A glutamate on a strand near the target's N-terminus sits amid a site that mixes polar side chains with exposed hydrophobic ones. The target is a DUF971 domain-containing protein from the Bacteroidota/Chlorobiota group, and the binder is an antibody Fv.

Target: MHPLNFEQPSPELLAIRWQDETTSTISTTLLRQHCPCTNCRSNAHLIPTNGRSLLTQSMTTIRELVLIGSRQLQIIWEDGHQWGLYSWEMLRTLADQKLPGPEPNPPRRGG

Starting design: VH: EVQLVESGGGLVQPGGSLRLSCAASGFTFSSYGMHWVRQAPGKGLEWVGWILAFDGRTDYADSVKGRFTISADTSKNTAYLQMNSLRAEDTAVYYCARRLLRPVYWGQGTLVTVSS VL: DIQMTQSPSSLSASVGDRVTITCRASQDVSSFLAWYQQKPGKAPKLLIYSASNLASGVPSRFSGSGSGTDFTLTISSLQPEDFATYYCQQSFSRTSTFGQGTKVEIK

Backbone model:
């Protein structure tokens, strides 16, 4: 499944229009928090999130997107971080994490 | 720095063919979509089509389907617009543009005149 | 192809005026809508992407709004350099389309 187009409905969101004409919308904070590069994965537990550490605006602001081969997206952030390569499957998984949590969204009767 | 340079425009007879080139530099060509947009003299912008450089997939406006073909040569960082069965209404300045998210970069345009 | 209809086709305005241009899509394009400015003999320039986001280097007097089928470009206080033709473009479907353009002329 390949993307048709990318847009930002707001600076905090990335929207991806897919070949099947569905749309995924993902927060840039979530994208940065789940950066798949080795360094970000290795250090996730060492970065405090308890009230003292908020991601800065430059860390969650997209500077540029780059397609890497046929299967991956590189995100270049305004703070200069650029080492994460996001697969299309990962991007769809992250978009699903944005679905409303308290609503009964599992389609147990429809699905 | 990103640069796009169109070439290959000129005078051609109705029913003829012409190939335009869009030479790209300053970026990894296979990482972006390349678009063709045209503008007839005194008229508005009309999207012609695009190519995803990494897999060669294309889509075309209804007005040019079956007559125009977009291709890319990643070894030369160049996109092409092959125009066949040209008509007077195809007379326009033809632009290429790079778009993935932002910014959008445009070439300077190349003029195609279809006249007998 | 999704049809994009701009209104008005042209307008005359004075420096300092508030100018509003609308764009209507024939079907829902979400926020996949851009606005461009073009001056004679020049390539178009991106003003607004994703319906409401100001492109880098564009003055804050430009703003965009809307979602779905109805979109608006506003120039809050027209300046001499803003006399140009403005286009909307949808990039929601496989085939992108431009509006027919709105020419903003000096009164």
């Amino acid at each position: 499944m390949h993307p048709l187009n990318f847009e930002q409905p707001s600076p905090e969101l990335l929207a991806i229009r897919w070949q099947d004409e569905t749309t995924s919308t993902i927060s840039t904070t979530l994208l940065r928090q789940h950066c798949p590069c080795t360094n970000c994965r290795s250090n996730a537990h060492l970065i405090p999130t308890n009230g003292r550490s908020l991601l800065t605006q430059s860390m969650t602001t997209i500077r540029e997107l780059v397609l890497i081969g046929s299967r991956q997206l590189q995100i270049i952030w305004e703070d200069g971080h650029q080492w994460g390569l996001y697969s299309w499957e990962m991007l769809r998984t992250l978009a699903d994490q944005k679905l409303p949590g308290p609503e009964p969204n599992p389609p147990r009767r429809g699905g | 720095e990103v640069q796009l340079v169109e070439s290959g425009g000129g005078l051609v007879q109705p029913g003829g063919s012409l190939r335009l080139s869009c030479a790209a530099s300053g970026f990894t060509f296979s990482s972006y979509g390349m678009h063709w947009v045209r503008q007839a003299p005194g008229k508005g912008l009309e999207w012609v089509g695009w190519i995803l450089a990494f897999d060669g997939r294309t889509d075309y406006a209804d007005s040019v389907k079956g007559r125009f073909t977009i291709s890319a040569d990643t070894s030369k960082n160049t996109a092409y617009l092959q125009m066949n069965s040209l008509r007077a209404e195809d007379t326009a300045v033809y632009y290429c543009a790079r778009r993935l998210l932002r910014p959008v970069y445009w070439g300077q345009g190349t003029l195609v005149t279809v006249s007998s | 192809d999704i049809q994009m209809t701009q209104s008005p086709s042209s307008l005359s305005a004075s420096v300092g005026d508030r100018v509003t241009i609308t764009c209507r899509a024939s079907q829902d394009v979400s926020s996949f809508l851009a606005w461009y400015q073009q001056k004679p003999g020049k390539a178009p320039k991106l003003l607004i992407y994703s319906a409401s986001n100001l492109a880098s280097g564009v003055p804050s007097r430009f703003s965009g709004s809307g979602s779905g089928t109805d979109f608006t470009l506003t120039i809050s206080s027209l300046q001499p350099e803003d006399f140009a033709t403005y286009y909307c473009q949808q990039s929601f479907s496989r085939t992108s389309t431009f509006g027919q353009g709105t020419k903003v002329e000096i009164k």

Numbering is sequential along each chain. Binder residues are marked VH or VL, and all others are the target's. Every structure and change in binding here comes from computation, not from experiment. Each mutant is compared with the baseline, the best design so far.

## VH R57D and VL S96W

VH R57 in CDR-H2 hydrogen-bonds to the P3 backbone, while VL S96 in CDR-L3 makes no lasting contact. Is it true that VH R57D with VL S96W would impair recognition?

Not true; predicted recognition improves, and both mutations enter the baseline. VH D57 hydrogen-bonds to Q19, and VL S91 gains hydrogen bonds to N5 and E7. VL W96 has no stable contact but could act indirectly, so the credit cannot be divided.

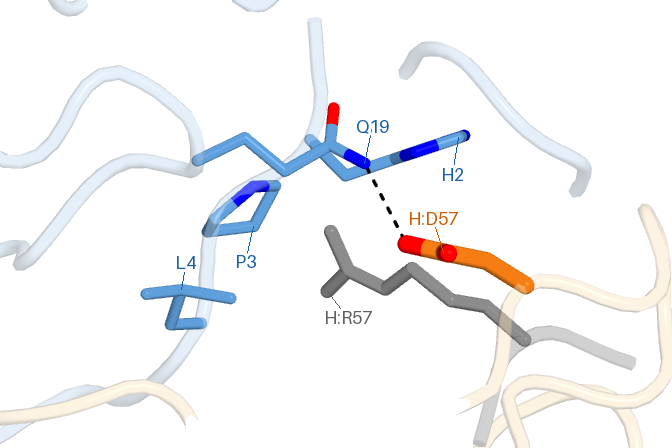
VH R57D near H2, P3 and Q19, with the old side chain gray, the new one orange and target residues blue. Only one of the repeated predictions is pictured each time, with dashes for its possible hydrogen bonds; the description keeps to bonds found in a majority of the models.

## VH Y32R and VL F32S

VH Y32 in CDR-H1 hydrogen-bonds to E64, and VL F32 in CDR-L1 lies against N5, E7, A15 and R17. What happens to affinity with VH Y32R and VL F32S?

Predicted affinity falls sharply, and no reliable pose emerges. Losing two aromatic surfaces may be responsible, but their effects are not separable.

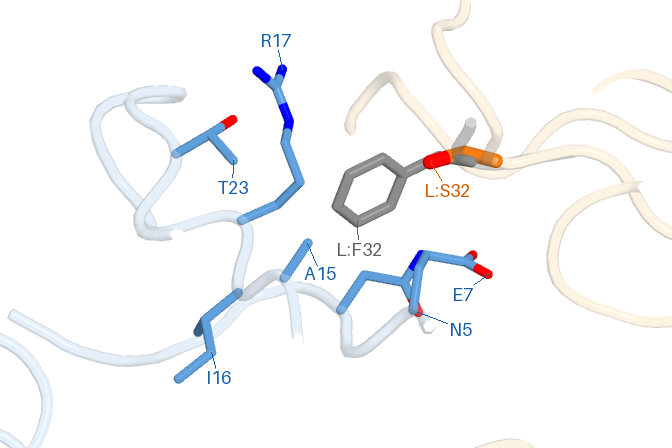
VL F32S beside N5, E7, A15 and R17.

## VH R102Y and VL S91F

VH R102 in CDR-H3 hydrogen-bonds to the I62 backbone, and VL S91 in CDR-L3 to N5 and E7. Do VH R102Y and VL S91F undermine the baseline?

No, the mutant keeps pace in predicted binding but is not adopted. VH Y102 only grazes I62 and R63. VL F91 retains the backbone bond to N5 and rests against N5 and E7, so packing may offset the lost hydrogen bonds.

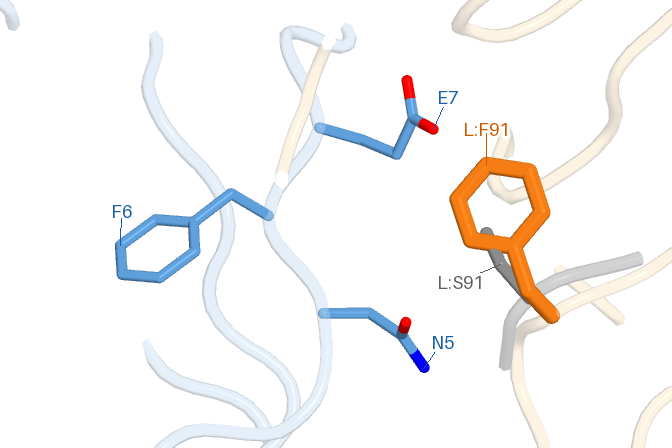
VL S91F beside N5, F6 and E7.

## VL Y49W and VL F92Y

Framework residue VL Y49 brushes E7 and Q8. VL F92 in CDR-L3 leans on R17 and hydrogen-bonds to it through its backbone. How does VL Y49W with VL F92Y stack up?

Roughly level in predicted binding, so the baseline stays. VL Y92 preserves the R17 contacts. VL W49 settles against Q8 as VH L101 loses that contact, perhaps an even trade.

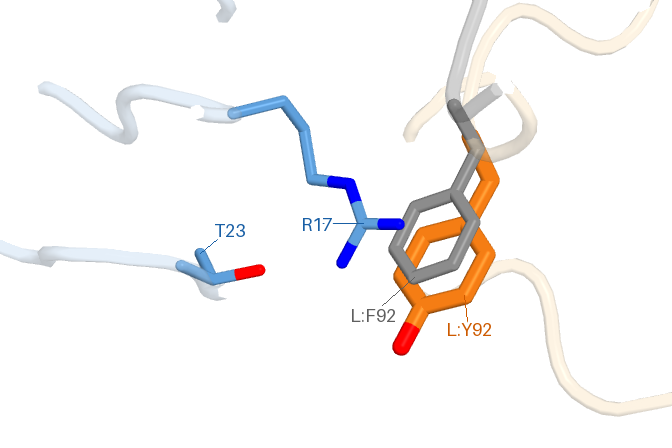
VL F92Y beside R17 and T23.

## VL F32Y

The VL F32 ring covers N5, E7, A15 and R17. Is VL F32Y an upgrade or a downgrade?

A predicted downgrade. Tyrosine loses A15, and VL S91 loses a hydrogen bond to N5. The hydroxyl probably fits poorly near the small, nonpolar alanine.

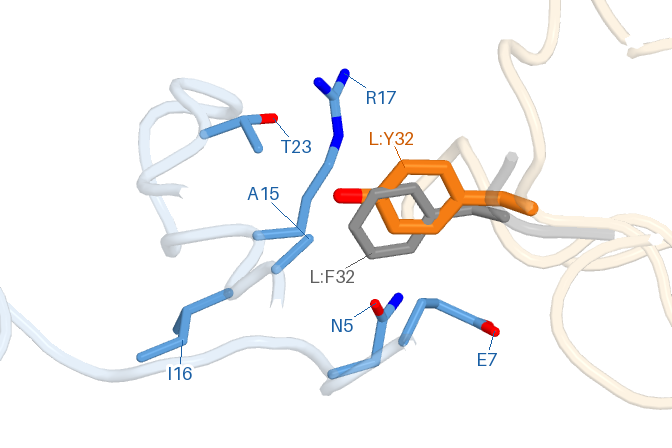
VL F32Y among N5, E7, A15 and R17.

## VL F32R

Does VL F32R, replacing that same ring next to E7 and R17, help or hurt?

It hurts predicted binding. Arginine hydrogen-bonds to N5 and touches E7, but loses A15 and brings its positive charge close to R17, which likely repels it. A VL S91 bond to N5 again disappears.

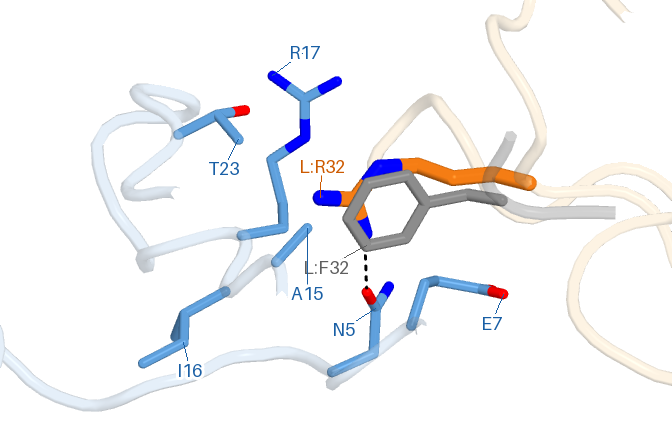
VL F32R among N5, E7, A15 and R17.

## VH R98K and VL F92Y

In this baseline, VH R98 in CDR-H3 hardly reaches E64, and VL F92 rests on R17. Is it true that VH R98K with VL F92Y would impair recognition?

Not true; predicted recognition stays steady, and neither mutation is kept. VH K98 makes no persistent contact, and VL Y92 holds R17 as before. Arginine was apparently contributing little in this pose.

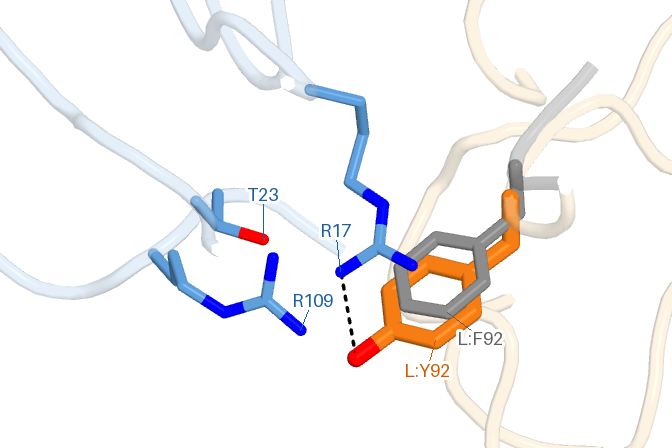
VL F92Y with R17, T23 and R109.

## VL N53H and VL F92Y

VL N53 in CDR-L2 hydrogen-bonds to the Q8 backbone, and VL F92 contacts R17. What happens to affinity with VL N53H and VL F92Y?

Predicted affinity falls. VL H53 merely skims Q8, S10 and P11, while VL Y92 adds a hydrogen bond to R17. The lost Q8 bond is the likelier cause, though VL N53H is not tested alone.

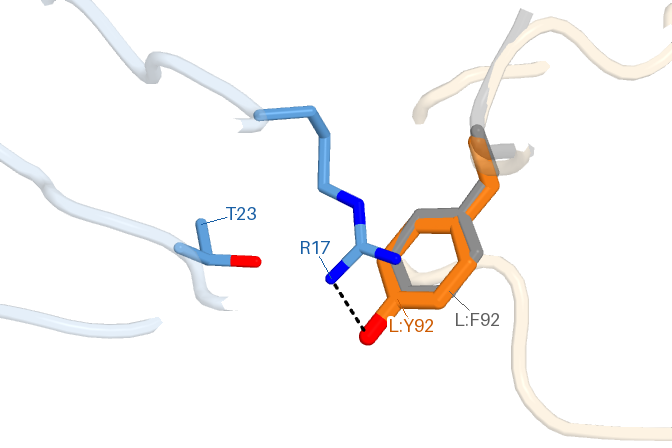
VL F92Y next to R17 and T23.

## VH D55L

VH D55 in CDR-H2 hydrogen-bonds to H2. Does VH D55L undermine what the baseline does well?

No, it builds on it with a large predicted gain and becomes the baseline. Leucine nestles against H2, L67 and S70. VH D57 switches its hydrogen bond from Q19 to H2, VH L52 reaches L4, and VH Y32 leans on E64, while VH F54 stops packing against S70 and VL S50 against E7. Leucine probably buries a partly hydrophobic patch that suits a carboxylate poorly.

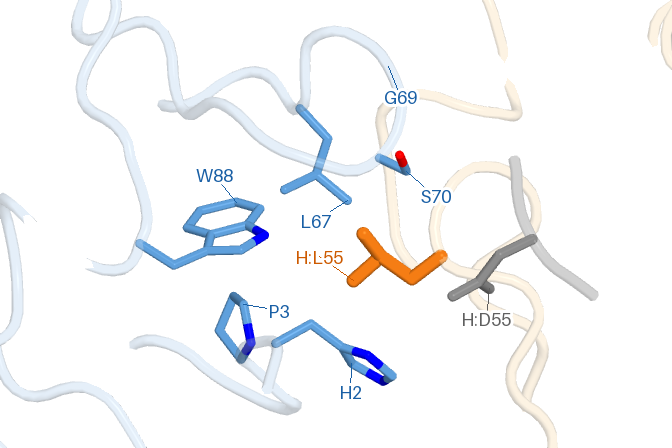
VH D55L near H2, L67 and S70, with the old binder superimposed on the new pose.

## VH L100E and VL F32H

VH L100 in CDR-H3 sits against F6, L65, V66 and L67, and VL F32 now covers E7, A15 and R17. How does VH L100E with VL F32H stack up?

Far behind in predicted binding, with no dependable pose. Burying a charge among hydrophobic residues is a plausible cause, but the histidine may contribute too.

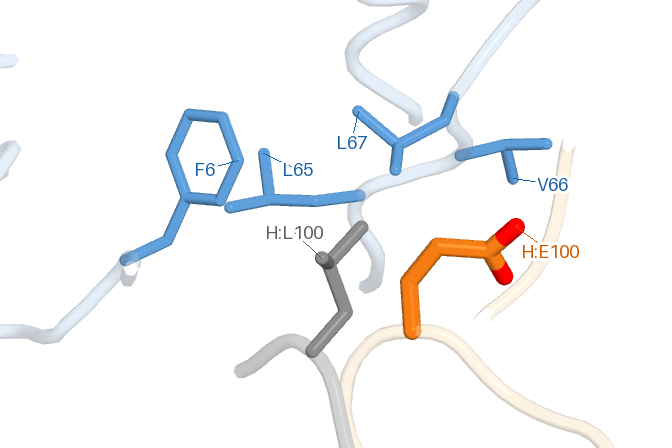
VH L100E beside F6, L65, V66 and L67.

## VL S91Q

VL S91 hydrogen-bonds to N5 and E7, including a bond from its backbone to N5. Is VL S91Q an upgrade or a downgrade?

A large predicted downgrade. Glutamine scarcely touches either residue. Elsewhere, VH S31 trades its bonds to the L67 backbone for one to G69, and VH Y32 loses its bond to E64, suggesting a shifted pose. Size alone seems an unlikely explanation, since the earlier phenylalanine kept the backbone bond.

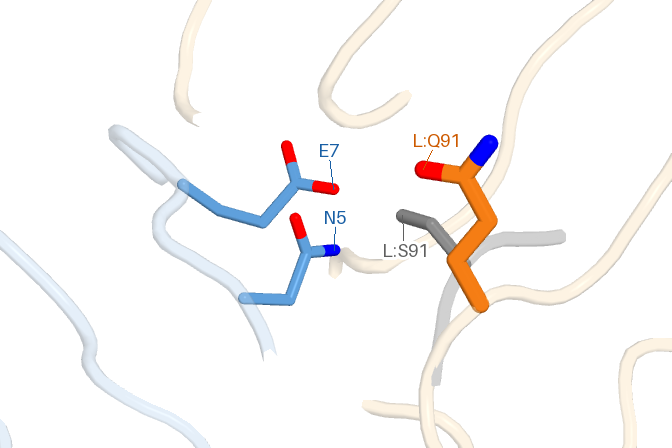
VL S91Q beside N5 and E7.

## VH L100Y and VL F92Y

VH L100 fills the patch formed by F6, L65, V66 and L67, and VL F92 lies on R17. Does VH L100Y with VL F92Y help or hurt?

It hurts predicted binding badly. VH Y100 retains only F6 and L67, and VH L101 loses F6, although VL Y92 adds a hydrogen bond to R17. Since VL F92Y appears in neutral mutants, suspicion falls on the polar tyrosine tip in the hydrophobic patch.

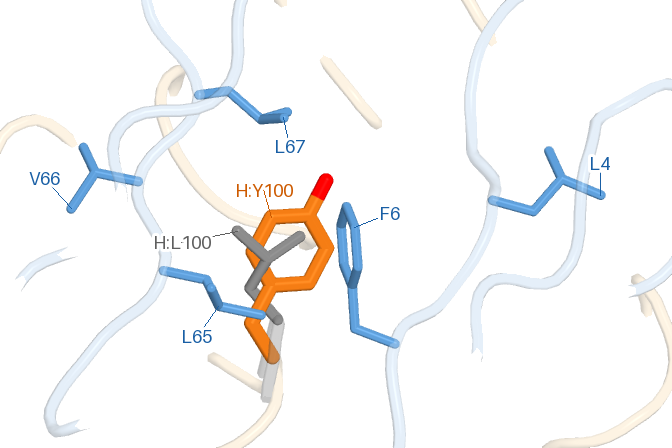
VH L100Y near F6, L65, V66 and L67.

## VH R98H and VL F32Y

VH R98 now forms a salt bridge with E64, and VL F32 contacts E7, A15 and R17. Is it true that VH R98H with VL F32Y would impair recognition?

True, predicted recognition is severely impaired, and the pose is uncertain. A shorter, mostly neutral histidine probably cannot sustain the salt bridge, but VL F32Y is already a suspect in its own right.

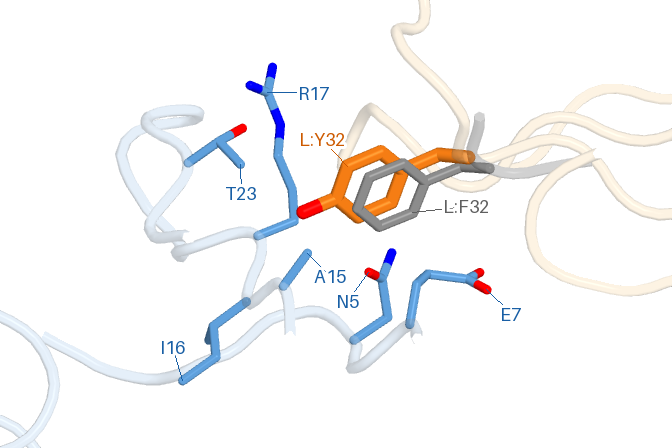
VL F32Y near E7, A15 and R17.

## VL F32Y with leucine at VH 55

What happens to affinity when VL F32Y alone alters the ring lying on E7, A15 and R17 in the current baseline?

Predicted affinity falls steeply. Tyrosine keeps A15 this time but loses R17, and VH L52 moves from L4 to L67. VL S91 again loses a hydrogen bond to N5, so the hydroxyl may disturb that neighboring polar contact. This mutation could by itself account for the previous result.

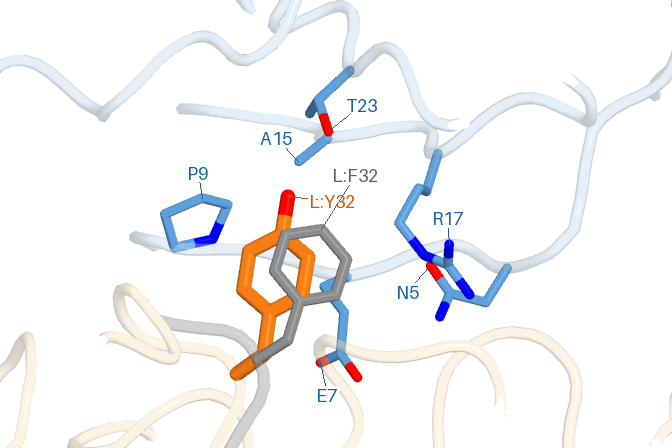
VL F32Y with N5, E7, A15 and R17.

## VH F54S

VH F54 in CDR-H2 rests on L67 and G69. Does VH F54S undermine the baseline?

No, it keeps pace in predicted binding, and the baseline stands. Serine touches G69 and hydrogen-bonds to its backbone, while VH S31 stops packing against L67. Either the new bond compensates or the ring matters little.

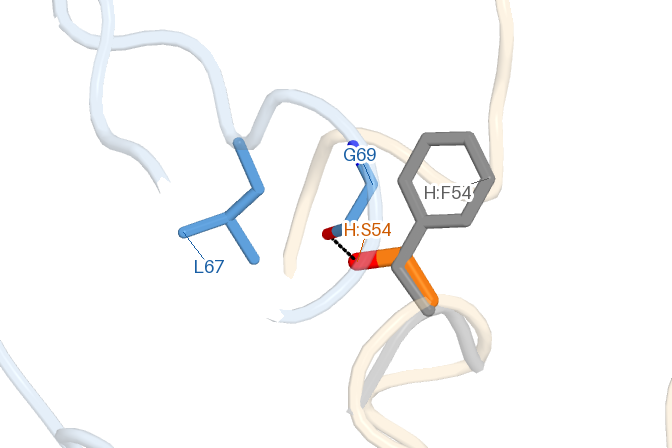
VH F54S beside L67 and G69.

## VH F54G

VH F54G removes the side chain facing L67 and G69 altogether. How does it stack up?

Roughly level in predicted binding, and it is not adopted. Glycine makes only glancing contact with G69 and S70, and VH S31 again loses its packing against L67. Neither the ring nor serine's bond appears necessary.

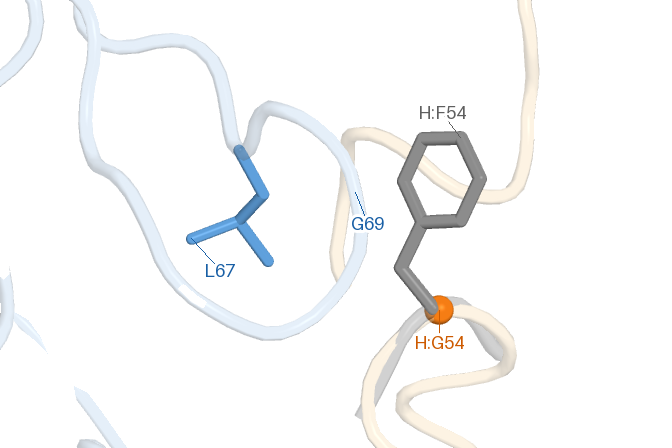
VH F54G beside L67 and G69.

## VH L100F

VH L100 contacts F6, L65, V66 and L67. Is VH L100F an upgrade or a downgrade?

Neither; the prediction is a sideways move, and leucine stays. Phenylalanine keeps F6, L65 and L67 but loses V66. The patch seems to accept a ring, which points to the hydroxyl as the trouble with tyrosine.

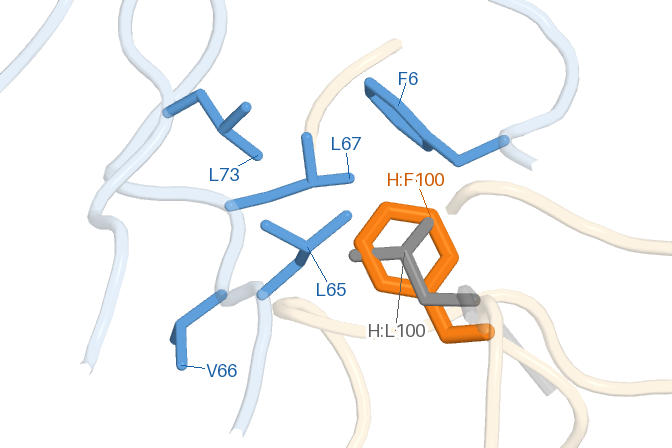
VH L100F among F6, L65, V66 and L67.

## VH R98W

VH R98 pairs its positive charge with E64. Does VH R98W help or hurt?

It hurts predicted binding greatly. Tryptophan finds no lasting contact, and VH S31 lets go of L67 and bonds to the G69 backbone instead. Both the lost salt bridge and the added bulk may displace CDR-H1. Lysine's earlier tolerance comes from a baseline without that bridge.

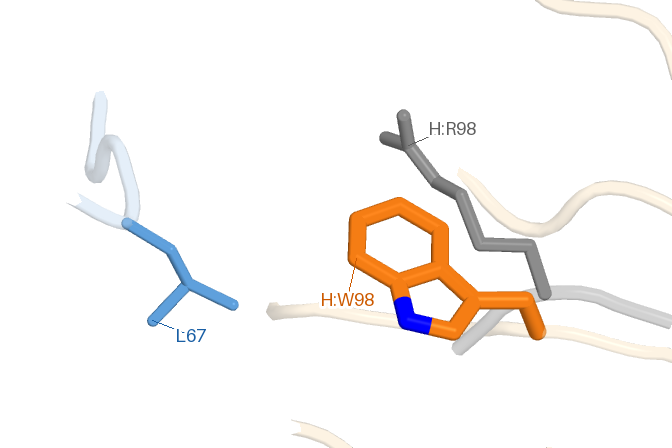
VH R98W near L67, with the old binder superimposed on the new pose.

## What the target wants

The best design carries VH D55L, VH R57D and VL S96W. It is predicted to bind far better than the start, with a confidently modelled interface.

Final design: VH: EVQLVESGGGLVQPGGSLRLSCAASGFTFSSYGMHWVRQAPGKGLEWVGWILAFLGDTDYADSVKGRFTISADTSKNTAYLQMNSLRAEDTAVYYCARRLLRPVYWGQGTLVTVSS VL: DIQMTQSPSSLSASVGDRVTITCRASQDVSSFLAWYQQKPGKAPKLLIYSASNLASGVPSRFSGSGSGTDFTLTISSLQPEDFATYYCQQSFSRTWTFGQGTKVEIK

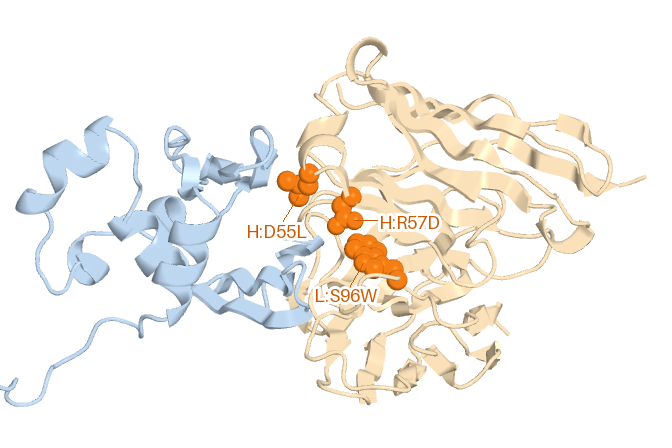
The final complex, with the target pale blue, the binder pale orange and side chains that differ from the start as orange spheres.

The predictions favor nonpolar side chains at three places: leucine at VH 55 against H2, L67 and S70, leucine or phenylalanine at VH 100 against F6 and L65 to L67, and phenylalanine at VL 32 over E7, A15 and R17.

Around these, they favor keeping VH R98 paired with E64, VL S91 bonded to N5 and E7, and probably VL N53 bonded to the Q8 backbone. The VH S31 bonds to L67 and the VH R99 salt bridge with E7 also mark the final interface, though neither residue is mutated. VH 54 tolerates small residues, and VL 92 appears to accept tyrosine.

The predictions argue against tyrosine or arginine at VL 32, glutamine at VL 91, tryptophan at VH 98 and, less certainly, polar or charged groups at VH 100.